# A nanobody against HSP20 from Syntrophoarchaeum

How can a binder cover an aromatic ring and a patch of aliphatic side chains while also satisfying the polar backbone between them? This site on the heat shock protein HSP20 from Syntrophoarchaeum poses that problem. All structures and binding effects described here come from computation rather than experiment.

Target sequence: MVDLPEEVFTTPPRDPIVDLFLADGEIHVTCELLGVDEESIHVCVKERTLVIHATGGMDIHTREIWLPVPVETDEIKKHYKNGVLEIILKQRSS

Starting nanobody: QVQLQESGGGLVQAGGSLRLSCAASGNILSTSNNGWYRQAPGKEREFVAAIDIGGIIMYADSVKGRFTISRDNAKNTVYLQMNSLKPEDTAVYYCASGNNKYWGQGTQVTVSS

Numbering is sequential along each chain, not by an antibody scheme. The target offers a strand running from Val18 to Ala23, a strand residue with a broad indole ring, Trp66, and the loop residues Pro68 and Val69. At the start, the binder's Asn33 (CDR1), Ala50, Asp52 and Met58 (CDR2), and Asn99 (CDR3) surround Trp66. Every substitution is made in the binder, and each round is compared with the parent sequence, the best design up to that point.

## Round 1: asparagine 33 to glutamine, isoleucine 57 to serine, tyrosine 59 to phenylalanine

As for this trio, the binder is predicted to bind about as well as before. Gln33 still lies against target Trp66, and Ser57 loses a faint contact with target Leu20. The pose shifts, with Phe59 forming backbone hydrogen bonds to target Leu20 and Leu22, and Asn99 a hydrogen bond to Trp66. These bring no net gain, so the parent stays.

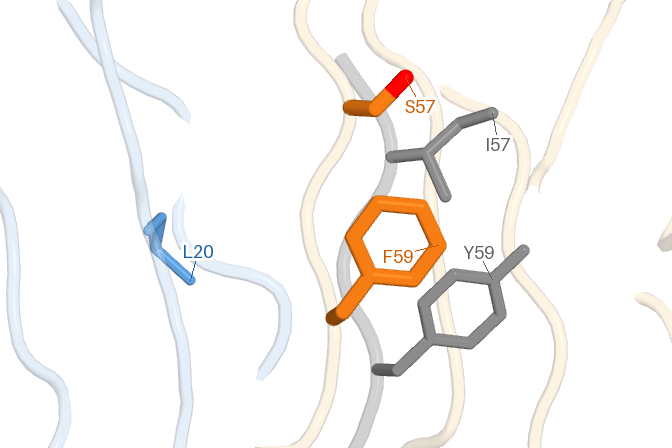
Tyrosine 59 to phenylalanine and isoleucine 57 to serine near Leu20, with old side chains gray, new ones orange and target residues blue. These views use one predicted model apiece and draw its polar contacts as dashes; the text counts only contacts that most of the models share.

## Round 2: asparagine 33 to glutamate, aspartate 52 to methionine, tyrosine 59 to isoleucine

These substitutions leave a far weaker predicted binder, with no dependable placement on the target. Two of Trp66's small polar neighbors become longer, which may crowd the ring.

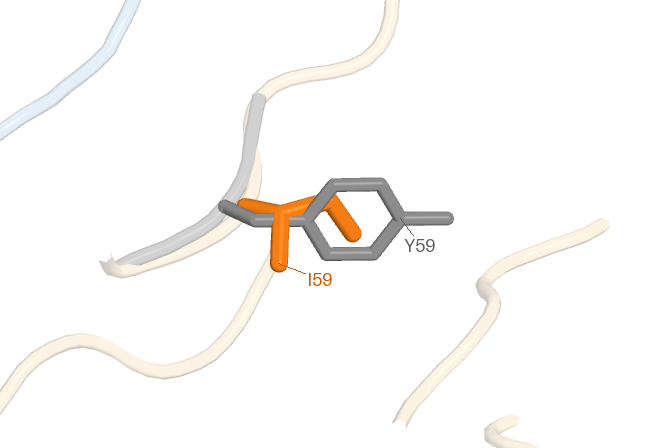
Tyrosine 59 to isoleucine, overlaid on the parent's pose, with no target residue close enough to draw.

## Round 3: alanine 50 to phenylalanine, isoleucine 56 to valine, asparagine 99 to isoleucine

The variant's predicted affinity falls sharply, and its pose is uncertain. Phe50 puts a ring where a methyl group met target Trp66, Val56 shortens the side chain facing target Val18, and Ile99 removes a polar group. Any of these could be responsible.

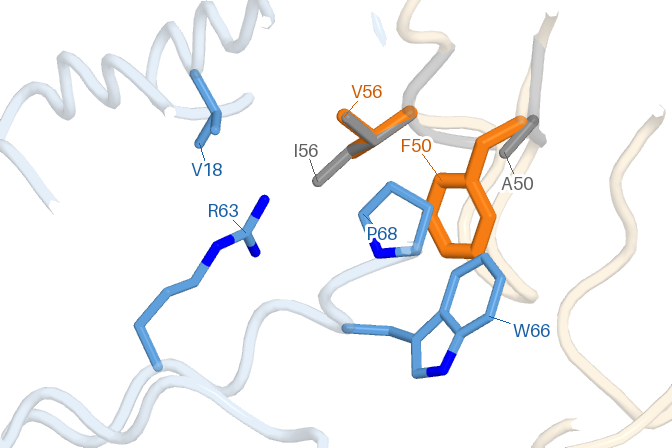
Alanine 50 to phenylalanine and isoleucine 56 to valine, overlaid on the parent's pose near target Val18, Arg63, Trp66 and Pro68.

## Round 4: methionine 58 to arginine

With this substitution, the binder is expected to bind far worse. Met58 spans the target's Leu20, Trp66 and Pro68, whereas the arginine variant finds no reliable pose. A charged guanidinium group probably pays heavily for shedding water among these nonpolar residues.

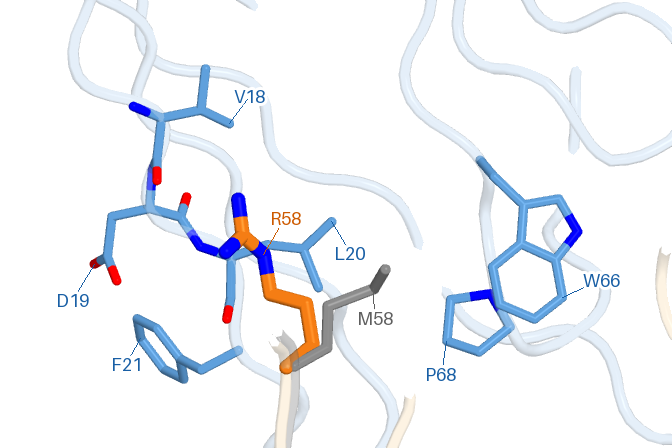
Methionine 58 to arginine, overlaid on the parent's pose near target Val18 to Phe21, Trp66 and Pro68.

## Round 5: alanine 50 to isoleucine, isoleucine 56 to glutamine, asparagine 99 to lysine

This combination makes a much weaker binder in the prediction, and no convincing complex emerges. Position 50 again grows beside target Trp66, position 99 gains a positive charge, and a polar amide replaces the hydrocarbon facing target Val18.

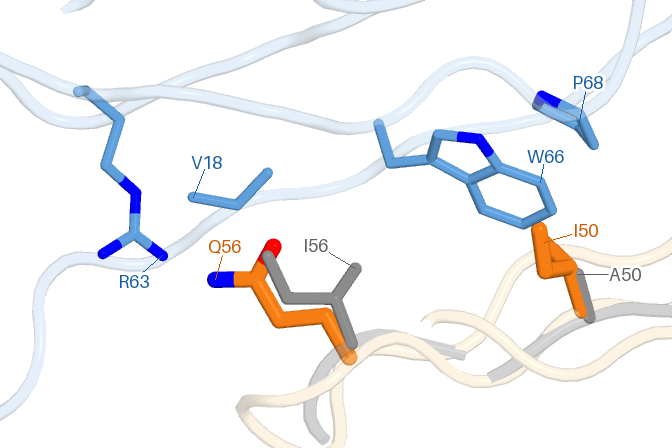
Isoleucine 56 to glutamine and alanine 50 to isoleucine, overlaid on the parent's pose near target Val18, Arg63, Trp66 and Pro68.

## Round 6: isoleucine 57 to leucine, methionine 58 to phenylalanine, asparagine 99 to glycine

Computed affinity decreases, and the binding mode becomes doubtful. Leu57 is a mild change at the interface's edge. A rigid Phe58 may fit the target less well than flexible methionine, while Gly99 has no side chain to offer Trp66.

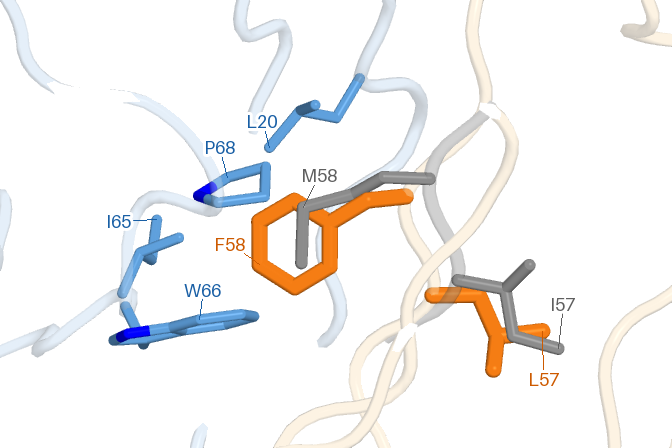
Methionine 58 to phenylalanine and isoleucine 57 to leucine near target Leu20, Ile65, Trp66 and Pro68.

## Round 7: asparagine 33 to tyrosine, tyrosine 59 to isoleucine, asparagine 99 to isoleucine

Here the binder ends up with far worse predicted binding and no settled orientation. Both amides beside target Trp66 give way to greasier groups, suggesting that hydrophobicity alone does not satisfy this ring, although Ile59 may also contribute.

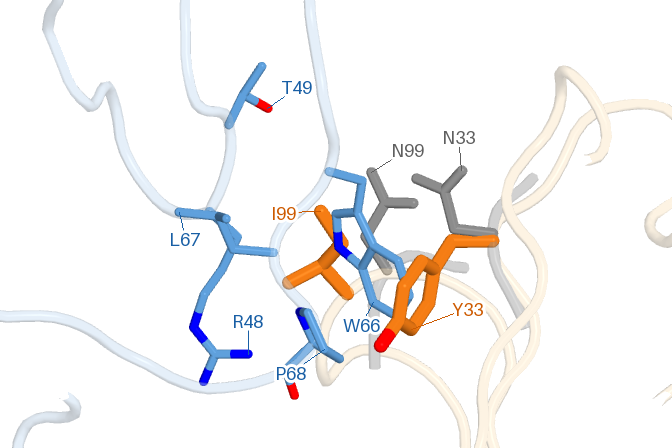
Asparagine 99 to isoleucine and asparagine 33 to tyrosine, overlaid on the parent's pose near target Arg48, Thr49 and Trp66 to Pro68.

## Round 8: asparagine 33 to aspartate, aspartate 52 to glycine, isoleucine 57 to lysine

The three substitutions leave a binder modelled as far weaker, without a trustworthy pose. Gly52 removes a side chain that rested against target Trp66, and Asp33 places a charge beside the ring. Their effects cannot be separated from that of Lys57.

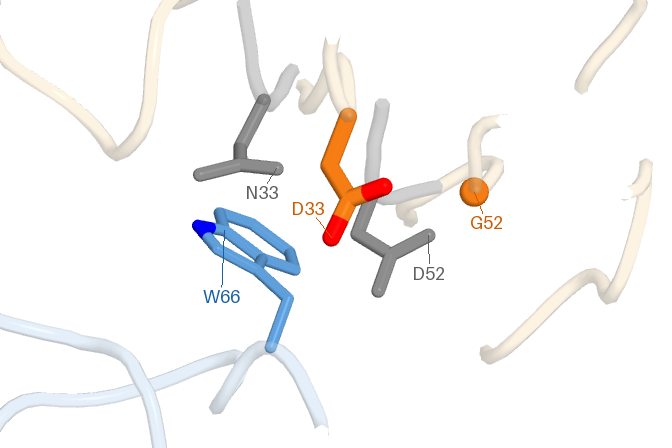
Asparagine 33 to aspartate and aspartate 52 to glycine beside target Trp66.

## Round 9: asparagine 100 to valine

Predicted affinity is maintained. Asn100, in CDR3, only grazes the target's Arg48, Trp66 and Pro68, while valine sits more firmly against the first two. The added contact yields no clear benefit, and the parent is retained.

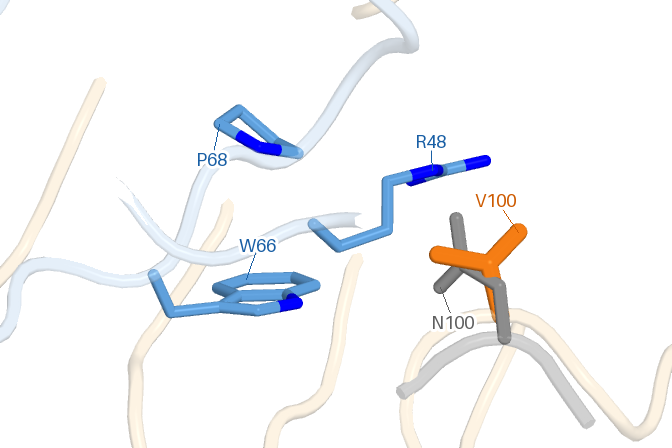
Asparagine 100 to valine near target Arg48, Trp66 and Pro68.

## Round 10: aspartate 52 to asparagine, isoleucine 56 to lysine, tyrosine 59 to glutamate

As for this set, binding is computed to be far worse, and the complex is poorly defined. Asn52 keeps its shape but loses its charge. Lys56 and Glu59 bring charges toward the target's Val18, Phe21 and Leu22, plausibly a poor match.

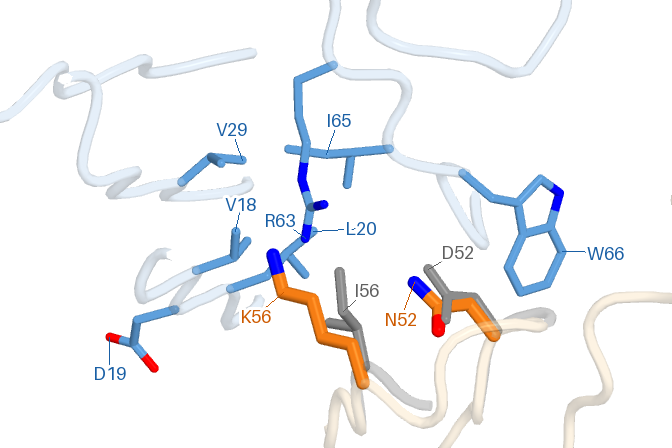
Aspartate 52 to asparagine and isoleucine 56 to lysine, overlaid on the parent's pose near target residues including Val18, Arg63 and Trp66.

## Round 11: alanine 50 to arginine

This substitution alone leaves a far weaker predicted binder that cannot be placed reliably. Together with the phenylalanine and isoleucine variants, it suggests that position 50 has little room against target Trp66.

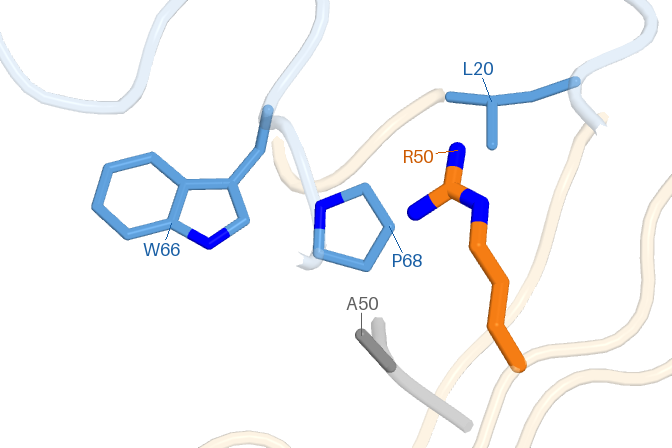
Alanine 50 to arginine near target Leu20, Trp66 and Pro68.

## Round 12: isoleucine 56 to histidine, isoleucine 57 to asparagine, asparagine 100 to isoleucine

The variant's expected affinity drops steeply, leaving its pose in doubt. Since valine is tolerated at 100, suspicion falls more on the polar replacements facing target Val18 and Leu20.

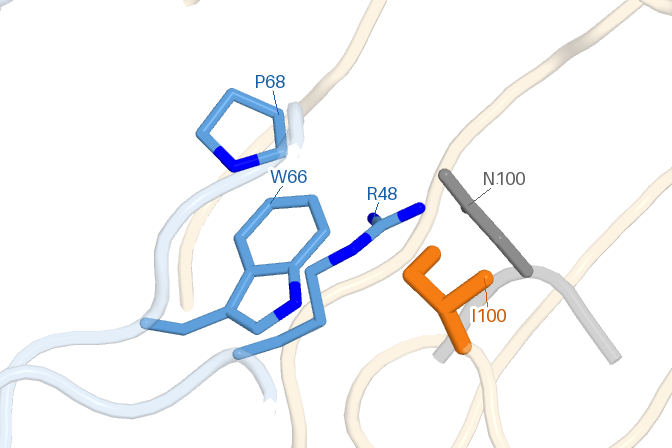
Asparagine 100 to isoleucine near target Arg48, Trp66 and Pro68.

## Round 13: alanine 50 to glycine, isoleucine 57 to lysine, asparagine 99 to aspartate

With these substitutions, the binder is predicted to bind better. Gly50 only brushes target Trp66, Lys57 makes no lasting contact, and Asp99 hydrogen bonds to Trp66 where asparagine merely rested against it. Extra room and a charged acceptor for the indole NH may both help, though neither is tested alone. This variant becomes the parent sequence.

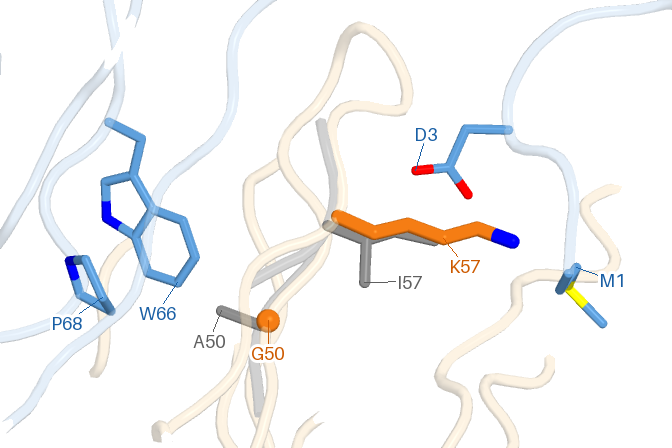
Alanine 50 to glycine and isoleucine 57 to lysine, with target Met1, Asp3, Trp66 and Pro68.

## Round 14: aspartate 52 to proline, lysine 57 to serine, aspartate 99 to serine

These changes leave a much weaker computed binder with no credible pose. Both carboxylates beside target Trp66 disappear. Serine may be too short to preserve the hydrogen bond, and proline may distort CDR2.

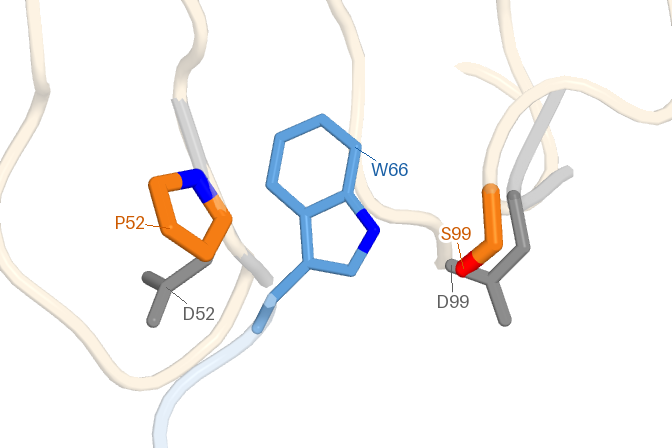
Aspartate 99 to serine and aspartate 52 to proline, overlaid on the parent's pose beside target Trp66.

## Round 15: asparagine 33 to tyrosine, asparagine 34 to tyrosine, tyrosine 59 to phenylalanine

Modelled affinity decreases. Tyr33 reaches target Pro68 as well as Trp66, and Phe59 adds a backbone hydrogen bond with target Leu20 to the parent's bond with Leu22. Asp99 also settles against Trp66, but Asp52 and position 34 lose touch with it. The new bulk may disturb the fit around the indole.

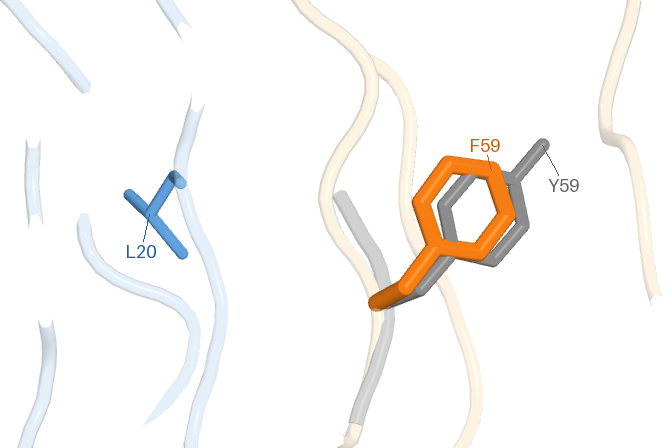
Tyrosine 59 to phenylalanine near target Leu20.

## Round 16: asparagine 34 to serine, isoleucine 56 to leucine, asparagine 100 to aspartate

As for this group, the binder ends up with better predicted binding. Ser34 keeps a light contact with target Trp66, and Leu56 still covers target Val18. Asp100 turns a glancing contact into a salt bridge with target Arg48, which Asp99 now also touches. Charge pairing is the likeliest explanation, though it is not isolated. All three are carried forward.

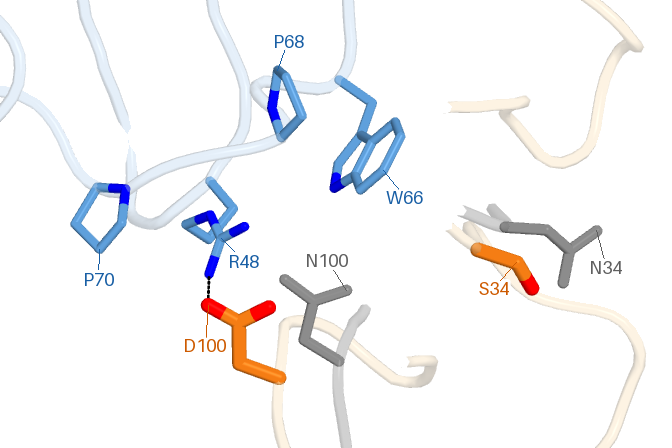
Asparagine 100 to aspartate and asparagine 34 to serine near target Arg48, Trp66, Pro68 and Pro70.

## Round 17: serine 32 to isoleucine

This substitution leaves a stronger predicted binder and joins the parent sequence. Neither side chain at this CDR1 position touches the target consistently, so the contacts do not explain the gain.

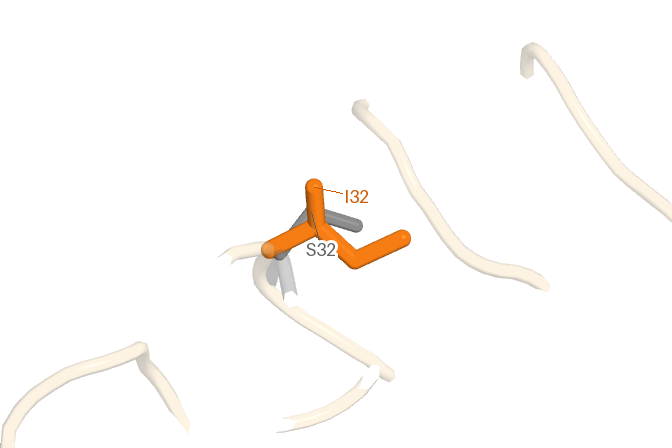
Serine 32 to isoleucine, with no target residue close enough to draw.

## Round 18: asparagine 33 to lysine, aspartate 99 to isoleucine, aspartate 100 to tyrosine

Computed affinity falls greatly, and the pose is no longer secure. The new side chains at 99 and 100 can form neither the hydrogen bond to target Trp66 that Asp99 made nor the salt bridge to target Arg48. Lys33 adds positive charge nearby, possibly compounding the loss.

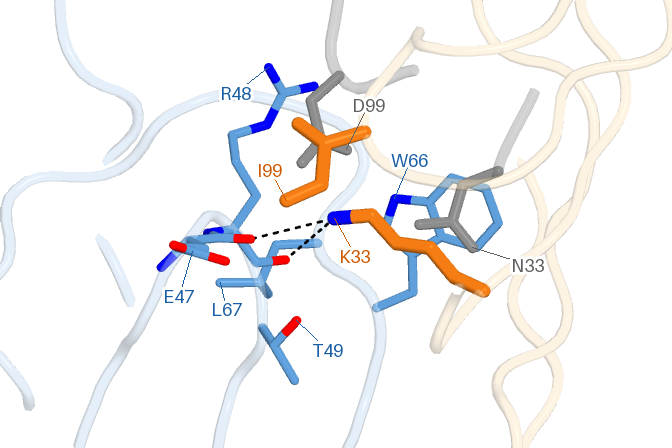
Aspartate 99 to isoleucine and asparagine 33 to lysine near target Glu47, Arg48, Thr49, Trp66 and Leu67.

## Round 19: lysine 101 to aspartate

After this charge reversal, the binder is expected to bind about as well as before. Neither residue maintains contact with the target, suggesting that an acid in CDR3 needs a partner within reach to help. Lysine stays.

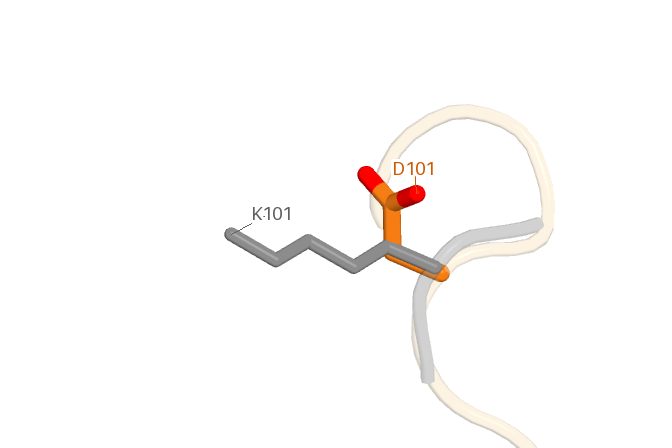
Lysine 101 to aspartate, with no target residue close enough to draw.

## What the target wants

The best design is that of round 17, carrying Ile32, Ser34, Gly50, Leu56, Lys57, Asp99 and Asp100. Its predicted binding is far better than the starting nanobody's, although the modelled interface is only moderately certain.

Final sequence: QVQLQESGGGLVQAGGSLRLSCAASGNILSTINSGWYRQAPGKEREFVAGIDIGGLKMYADSVKGRFTISRDNAKNTVYLQMNSLKPEDTAVYYCASGDDKYWGQGTQVTVSS

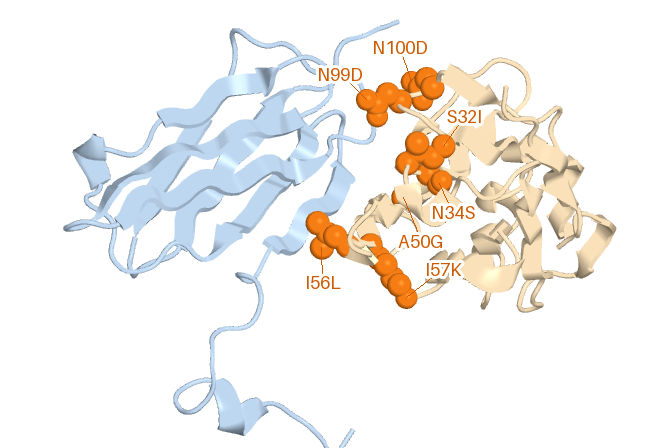
The final complex, with the target pale blue, the binder pale orange and side chains that differ from the start as orange spheres.

The predictions favor a close, partly polar enclosure for target Trp66: Asn33 and Asp52 alongside, minimal bulk at 50, and Asp99 accepting a hydrogen bond. They favor a flexible, nonpolar Met58 across target Leu20, Trp66 and Pro68, an aliphatic residue at 56 against Val18, and an acid at 100 opposite Arg48. Ile32 is favored for reasons that remain unclear.

The rest of the modelled interface relies on unchanged residues. The binder's Phe47 covers target Leu22, Pro68 and Val69, and its Tyr37 hydrogen bonds to the Pro68 backbone. Its Tyr59 and Asp61 pair with the backbone of target Leu22, while its Glu44 and Lys64 engage target Ser94 and Asp19, respectively.

The clearest things to avoid, by these predictions, are arginine at 50 or 58. Variants with several substitutions also argue, less directly, against other bulky residues at 50, polar residues at 56, a nonaromatic residue at 59, and the loss of Asp52 or the CDR3 aspartates.